The target was the molecular chaperone DnaJ from Verrucomicrobiota, in a sequence that may represent a single domain of the protein. The site was a surface of helices and connecting loops, where aliphatic and aromatic side chains lay among polar and charged ones.

Target sequence: MSERISLFLDKLEGNPESLLNRFSLAQAYFEDGDYDEAIVHLTICTNKRSDWMVASLLLGKALIESGQKKEACIPLRQTIVLARDQGHEDPEQEAALLLAECT

The starting design was a minibinder of 67 residues: GVPLEEVEALMERVIETGPPDKEAWRLFMAMLRLNEMDPGSEEAARLREELAAALRRFLEAVERARR

Here is the predicted structure of the unmutated complex.
């Protein structure tokens, strides 16, 4: 288990409602290739704040890497909607390319 | 200098209450980069101060828009 995962687990234990620490933990899992663990925490992030595009995009990526391409369609479509609404062209294009892989 | 805990608290407020625009996304990405740095480095100290100032300006603009 990486030092970064341990760090954010400790921070999250002290403040379980922190979306910042939960996302950071999920990212650390993702970077280590622990995609199933990343999915757990990213799902919590997106459920609590559905308009945080970064979490939806990373969730889609983690689902693809774990072999769950059909499931990835949902957060990737959400990412496209959010990117358009928020004016983020680069994340919109990335999510669209990933979504094309899933369909 | 600005302690990490203060930057984290400001960022948490932005995540909880702020509109998810380009500036919010940029601030969040900067926070993630800060989390990867050696906290004792001068680069991290400089980023903590810059990010705290940007987060405060963002939150002030959010409050102004809500009025």
């Amino acid at each position: 288990m990486s030092e970064r995962i341990s760090l954010f687990l400790d921070k999250l234990e002290g403040n379980p409602e922190s979306l910042l620490n939960r996302f950071s933990l999920a990212q650390a899992y993702f970077e280590d290739g622990d995609y199933d663990e990343a999915i757990v925490h990213l799902t919590i992030c997106t459920n609590k704040r559905s308009d945080w595009m970064v979490a939806s995009l990373l969730l889609g990526k983690a689902l693809i890497e774990s072999g769950q391409k059909k499931e990835a369609c949902i957060p990737l479509r959400q990412t496209i909607v959010l990117a358009r609404d928020q004016g983020h062209e680069d994340p919109e294009q990335e999510a669209a390319l990933l979504l094309a892989e899933c369909t | 200098g600005v302690p990490l805990e203060e930057v984290e608290a400001l960022m948490e407020r932005v995540i909880e209450t702020g509109p998810p625009d380009k500036e919010a996304w940029r601030l969040f990405m900067a926070m993630l980069r800060l989390n990867e740095m050696d906290p004792g480095s001068e680069e991290a100290a400089r980023l903590r101060e810059e990010l705290a100032a940007a987060l405060r300006r963002f939150l002030e603009a959010v409050e102004r828009a809500r009025r």

Two binder helices and the loop between them faced the target. Each mutant was made from the working design, meaning the best design up to that point, and was compared with it. All structures and outcomes here were predicted by computation, and none was measured.

The first mutant, L32F, put an aromatic ring in the binder's second helix, where Leu32 had rested against target Phe23. The predicted effect was negative. The mutant could not be placed on the target with confidence, so there were no reliable new contacts to examine. A rigid ring may have fitted beside Phe23 less easily than the smaller leucine.

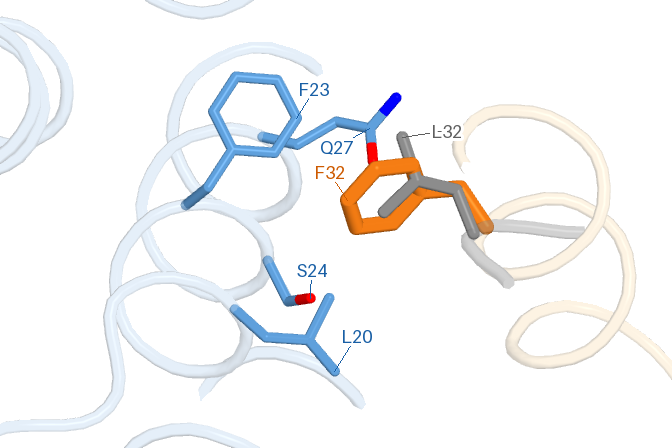
L32F with target Leu20, Phe23, Ser24 and Gln27, showing the old side chain in gray, the new one in orange and the target's residues in blue. Dashes in these pictures mark polar contacts in a single prediction; the text goes by what most predictions agree on, which may be fewer bonds.

In the binder's first helix, I15Y replaced an isoleucine that nestled among target Leu19, Leu20 and Trp52 while its backbone hydrogen-bonded to target Arg49. This mutant was far inferior by the score, and its position on the target was uncertain. That nonpolar cluster probably suited a compact hydrocarbon side chain better than a long ring tipped with a hydroxyl.

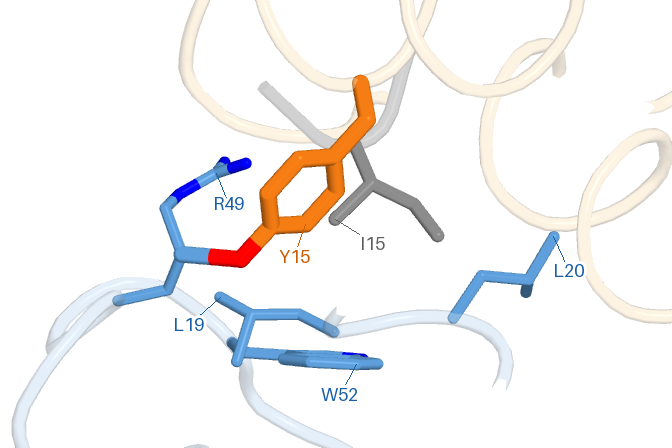
I15Y with target Leu19, Leu20, Arg49 and Trp52.

L32Y returned to the binder leucine that lay against target Phe23. By the score, it was inferior to the working design. Tyr32 kept the Phe23 contact, reached target Gln27 and formed a hydrogen bond with target Glu31. Elsewhere, however, target Leu19 lost its backbone hydrogen bond with binder Glu12 and its contact with binder Ile15. Making room for the ring may have shifted the binder, so that local gains came at a cost to the other helix.

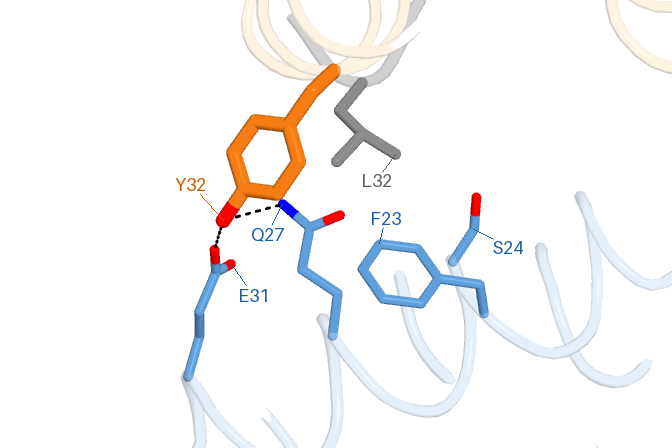
L32Y beside target Phe23, Ser24, Gln27 and Glu31.

K22E reversed a charge near the start of the second helix, where binder Lys22 lay along target Gly87 and His88 and hydrogen-bonded to the Gly87 backbone. The predicted effect was strongly negative, and no dependable arrangement of the complex emerged. Glutamate cannot donate a hydrogen bond to a backbone carbonyl, and its negative charge may have been unwelcome near the oxygens of this target loop.

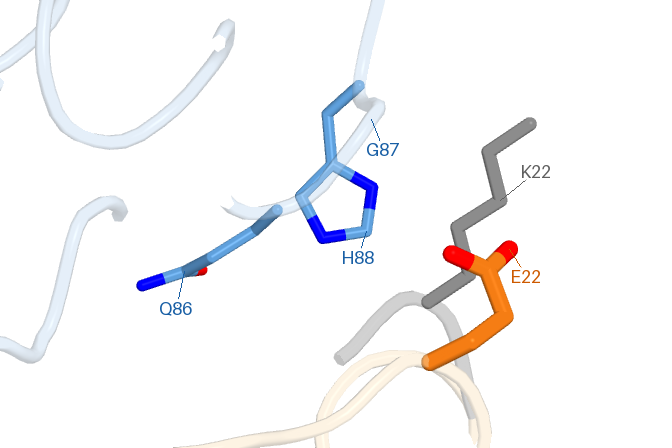
K22E with target Gln86, Gly87 and His88.

Further along that helix, binder Glu36 sat close to the like charge of target Glu31, and E36M made the position neutral. The score was essentially unchanged, so the replacement was not kept. Met36 only grazed target Arg4 and Glu31. Any repulsion it relieved was perhaps small, as is common for charges exposed to water.

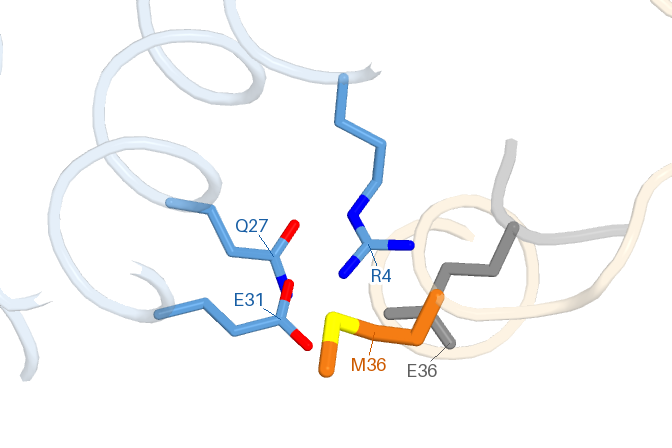
E36M near target Arg4, Gln27 and Glu31.

L4F enlarged binder Leu4, a residue early in the first helix that just brushed target Lys11. The predicted effect was neutral, and leucine stayed. Phe4 made the same marginal contact, which suggested a position at the edge of the interface. Binder Glu8 lost its contact with target Leu20, and binder Glu12 its hydrogen bond to the backbone of target Leu19, at no evident net cost.

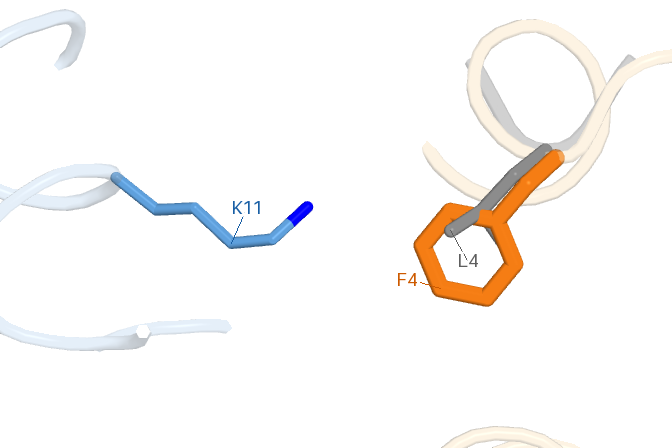
L4F beside target Lys11.

W25Y exchanged one aromatic residue for another in the second helix, where binder Trp25 leaned on target Met53, Val54 and His88. The mutant was superior by the score and became the working design. Tyr25 touched the same residues, so the contacts alone did not explain the gain. Possibly the smaller ring settled more comfortably on this partly nonpolar, partly polar patch.

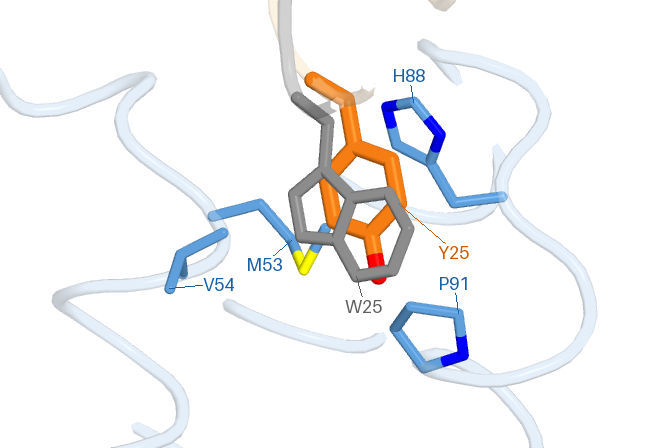
W25Y with target Met53, Val54, His88 and Pro91.

With Tyr25 in place, M11W introduced a bulky ring into the first helix, at a methionine that contacted target Leu20. Its predicted effect was large and negative. Trp11 still met Leu20, but binder Ile15 no longer did. The likely reason was crowding: positions 11 and 15 lay one helical turn apart and shared that leucine, and a rigid indole leaves a neighbor less room than a flexible methionine.

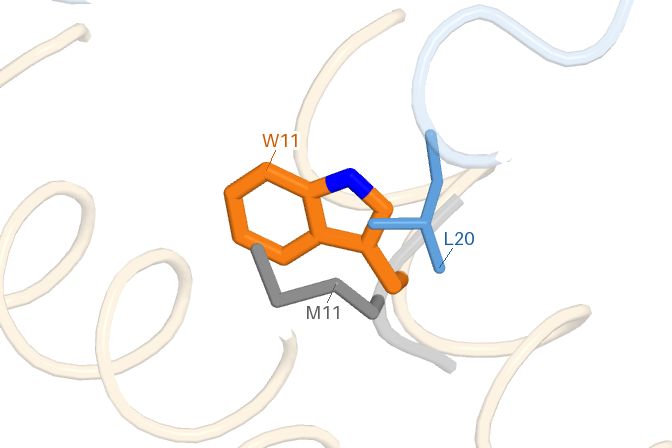
M11W beside target Leu20.

Binder Phe28, in the middle of the second helix, spanned target Phe23, Trp52 and Val54, and F28I replaced its ring with a branched aliphatic chain. The result was inferior by the score. Ile28 retained Trp52 and Val54 but fell short of Phe23. Binder Met29 and Leu32 gained contacts with target Val54 and Gln27, respectively. Binder Glu36, which in the working design now had a salt bridge to target Arg4, lost it and hydrogen-bonded to Gln27. These gains apparently did not make up for the salt bridge and the reach of the ring.

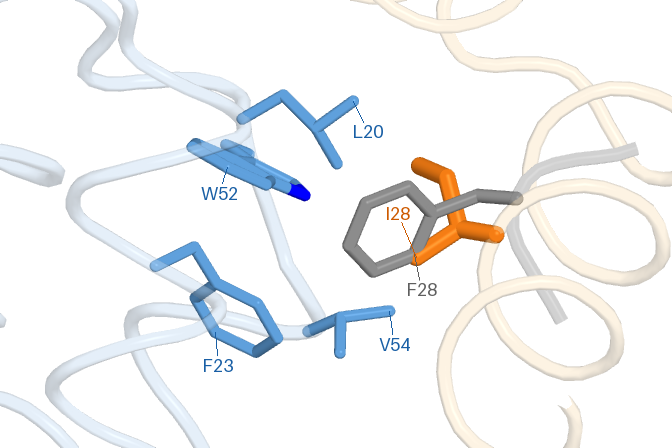
F28I with target Leu20, Phe23, Trp52 and Val54.

I15E placed a carboxylate where binder Ile15 met target Leu19, Leu20 and Trp52. The predicted effect was strongly negative, and the binder had no reliable placement. Burying a charge among such residues would mean stripping away its water with little in return. Taken with I15Y, this suggested that both shape and nonpolar character mattered here.

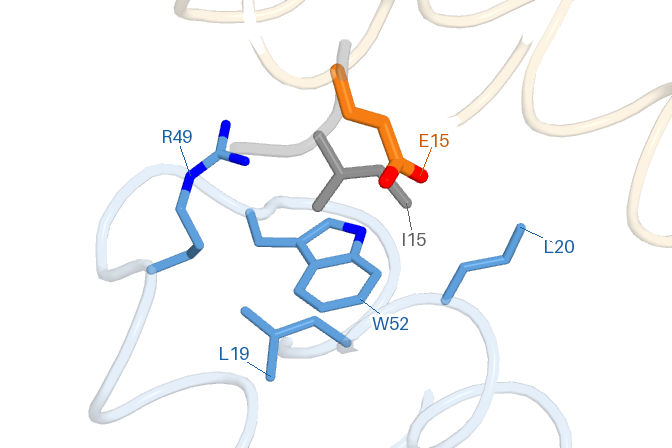
I15E with target Leu19, Leu20, Arg49 and Trp52.

The adjacent binder residue, Val14, had only a glancing contact with target Arg49, and V14D made it acidic. By the score this mutant was far inferior. The modelled complex was too uncertain to interpret, and so slight an original contact could not account for the drop. Aspartate is a poor helix former, and it may have disturbed the binder's own fold.

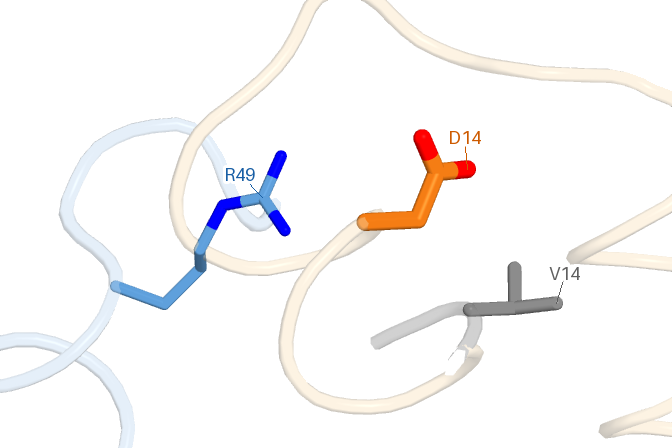
V14D, with the mutant laid onto the earlier design's pose, near target Arg49.

K22M removed the charge of binder Lys22 while keeping a long, flexible chain. At this stage the lysine still lay against target Gly87 and His88, though without its earlier hydrogen bond. The predicted effect was negative. Met22 touched His88 alone, but whether losing Gly87 caused the decline was unclear.

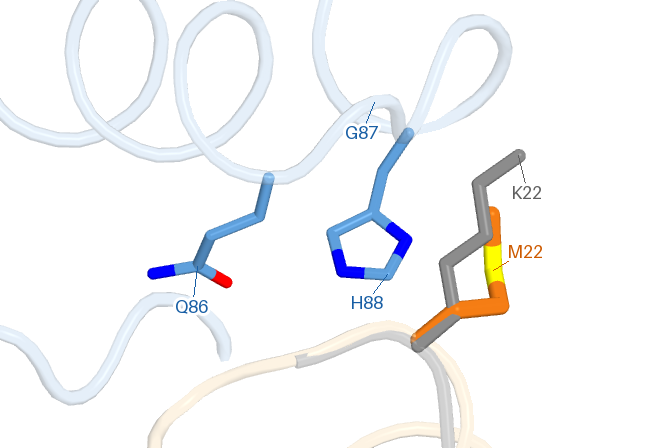
K22M beside target Gln86, Gly87 and His88.

E12D shortened an acidic side chain in the first helix by one methylene group. Binder Glu12 had rested on target Ser18, forming hydrogen bonds with it and with the backbone of target Leu19 and Leu20. The mutant was far superior by the score, and Asp12 joined Tyr25 in the working design. Its partners were the same as before, so any explanation had to lie in finer detail. Leu19 and Leu20 began a target helix, where free backbone NH groups and the helix dipole welcome a carboxylate. The shorter aspartate may have capped that helix with better geometry and less loss of side-chain freedom.

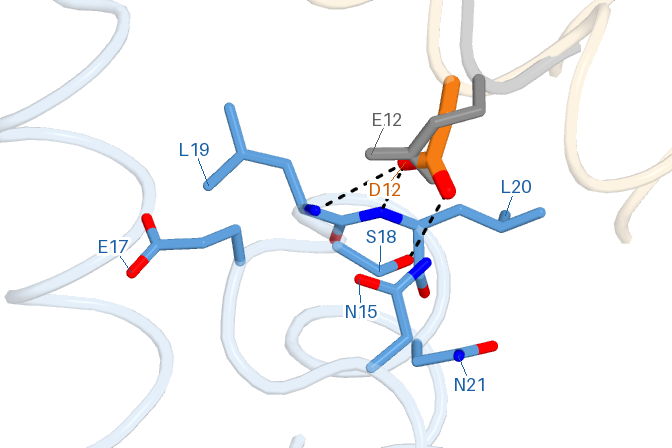
E12D with target Asn15, Glu17, Ser18, Leu19, Leu20 and Asn21.

In the second helix, M29Y replaced a binder methionine that scarcely reached target Val54. This replacement had a negative predicted effect. Tyr29 made fuller contact with Val54, so the contacts offered no reason for the loss. Touching more of the target did not by itself make a better design.

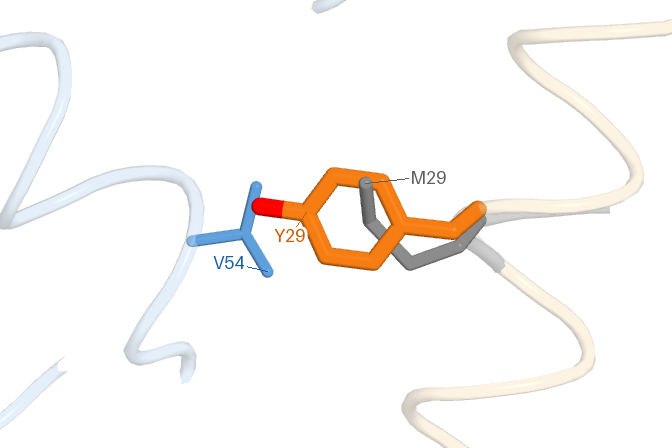
M29Y beside target Val54.

K22L put a branched hydrocarbon in place of the binder lysine that lay along target Gly87 and His88. The mutant was about level with the working design by the score, and Lys22 was retained. Like methionine, Leu22 touched only His88, so neither the positive charge nor the Gly87 contact seemed indispensable. The different outcomes might have reflected side-chain shape, or the presence of Asp12 when leucine was tried.

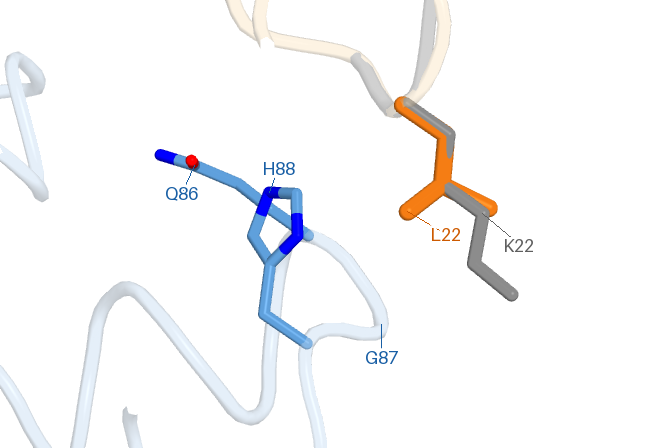
K22L near target Gln86, Gly87 and His88.

M29Q swapped binder Met29, with its faint contact to target Val54, for a polar residue of similar length. No appreciable effect was predicted, and methionine stayed. Gln29 likewise only skimmed Val54. The position appeared to accept a flexible chain, polar or not, more readily than the tyrosine ring.

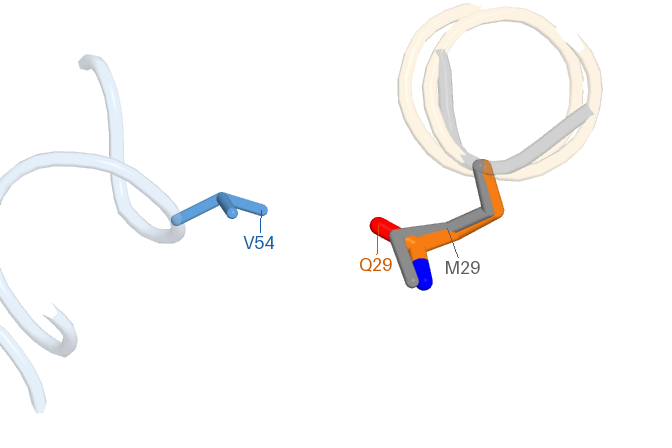
M29Q with target Val54.

N35Y altered the far end of the second helix. There binder Asn35 touched target Phe8, hydrogen-bonded to target Ser24 and used its backbone for a hydrogen bond to target Arg4. The predicted effect was positive, and the replacement was kept. Tyr35 preserved the Arg4 bond and the Phe8 contact but gave up the bond to Ser24. A broad aromatic surface against Phe8 was plausibly worth more than that polar interaction.

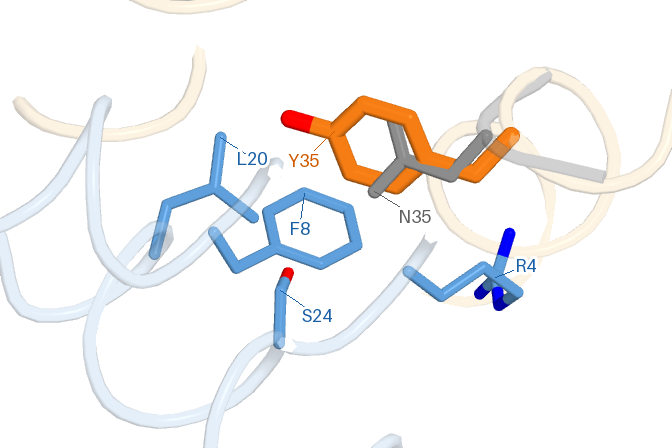
N35Y with target Arg4, Phe8, Leu20 and Ser24.

The best design overall therefore carried E12D+W25Y+N35Y. It was far superior to the start by the score, and its interface was predicted with confidence.

Final sequence: GVPLEEVEALMDRVIETGPPDKEAYRLFMAMLRLYEMDPGSEEAARLREELAAALRRFLEAVERARR

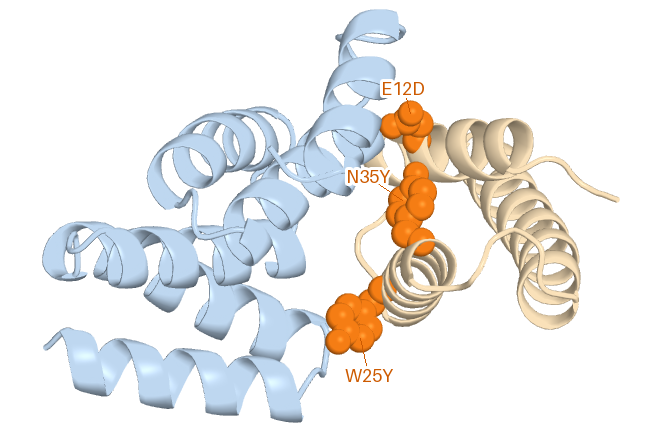
The whole final complex, with the target in pale blue, the binder in pale orange and the side chains changed by E12D+W25Y+N35Y as orange spheres.

For this target, the predictions favored a nonpolar center built from closely fitting side chains. On the binder's first helix, that meant a flexible Met11 against target Leu20 and a compact Ile15 among target Leu19, Leu20 and Trp52. On the second, it meant the ring of Phe28 across target Phe23, Trp52 and Val54, with an aliphatic Leu32 beside Phe23. Tyrosine was preferred to tryptophan at binder position 25, facing target Met53, Val54 and His88, and to asparagine at position 35, facing target Phe8.

Around that center, the clearest predicted gain came from a short acidic side chain at binder position 12, bonded to target Ser18 and the backbone of Leu19 and Leu20. The favored model also held salt bridges from binder Glu8 to target Lys11 and from binder Glu36 to target Arg4, along with loop contacts from binder Gly18 to target Arg49 and from binder Pro20 to target Asp51 and Gln86, although no mutant isolated their value. Binder position 22 did about equally well with lysine or leucine against target His88.

The predictions weighed most heavily against acidic replacements at binder positions 14, 15 and 22 and against large rings at 11 and 15. They also disfavored rings at 29 and 32, methionine at 22 and the exchange of the ring at 28 for isoleucine.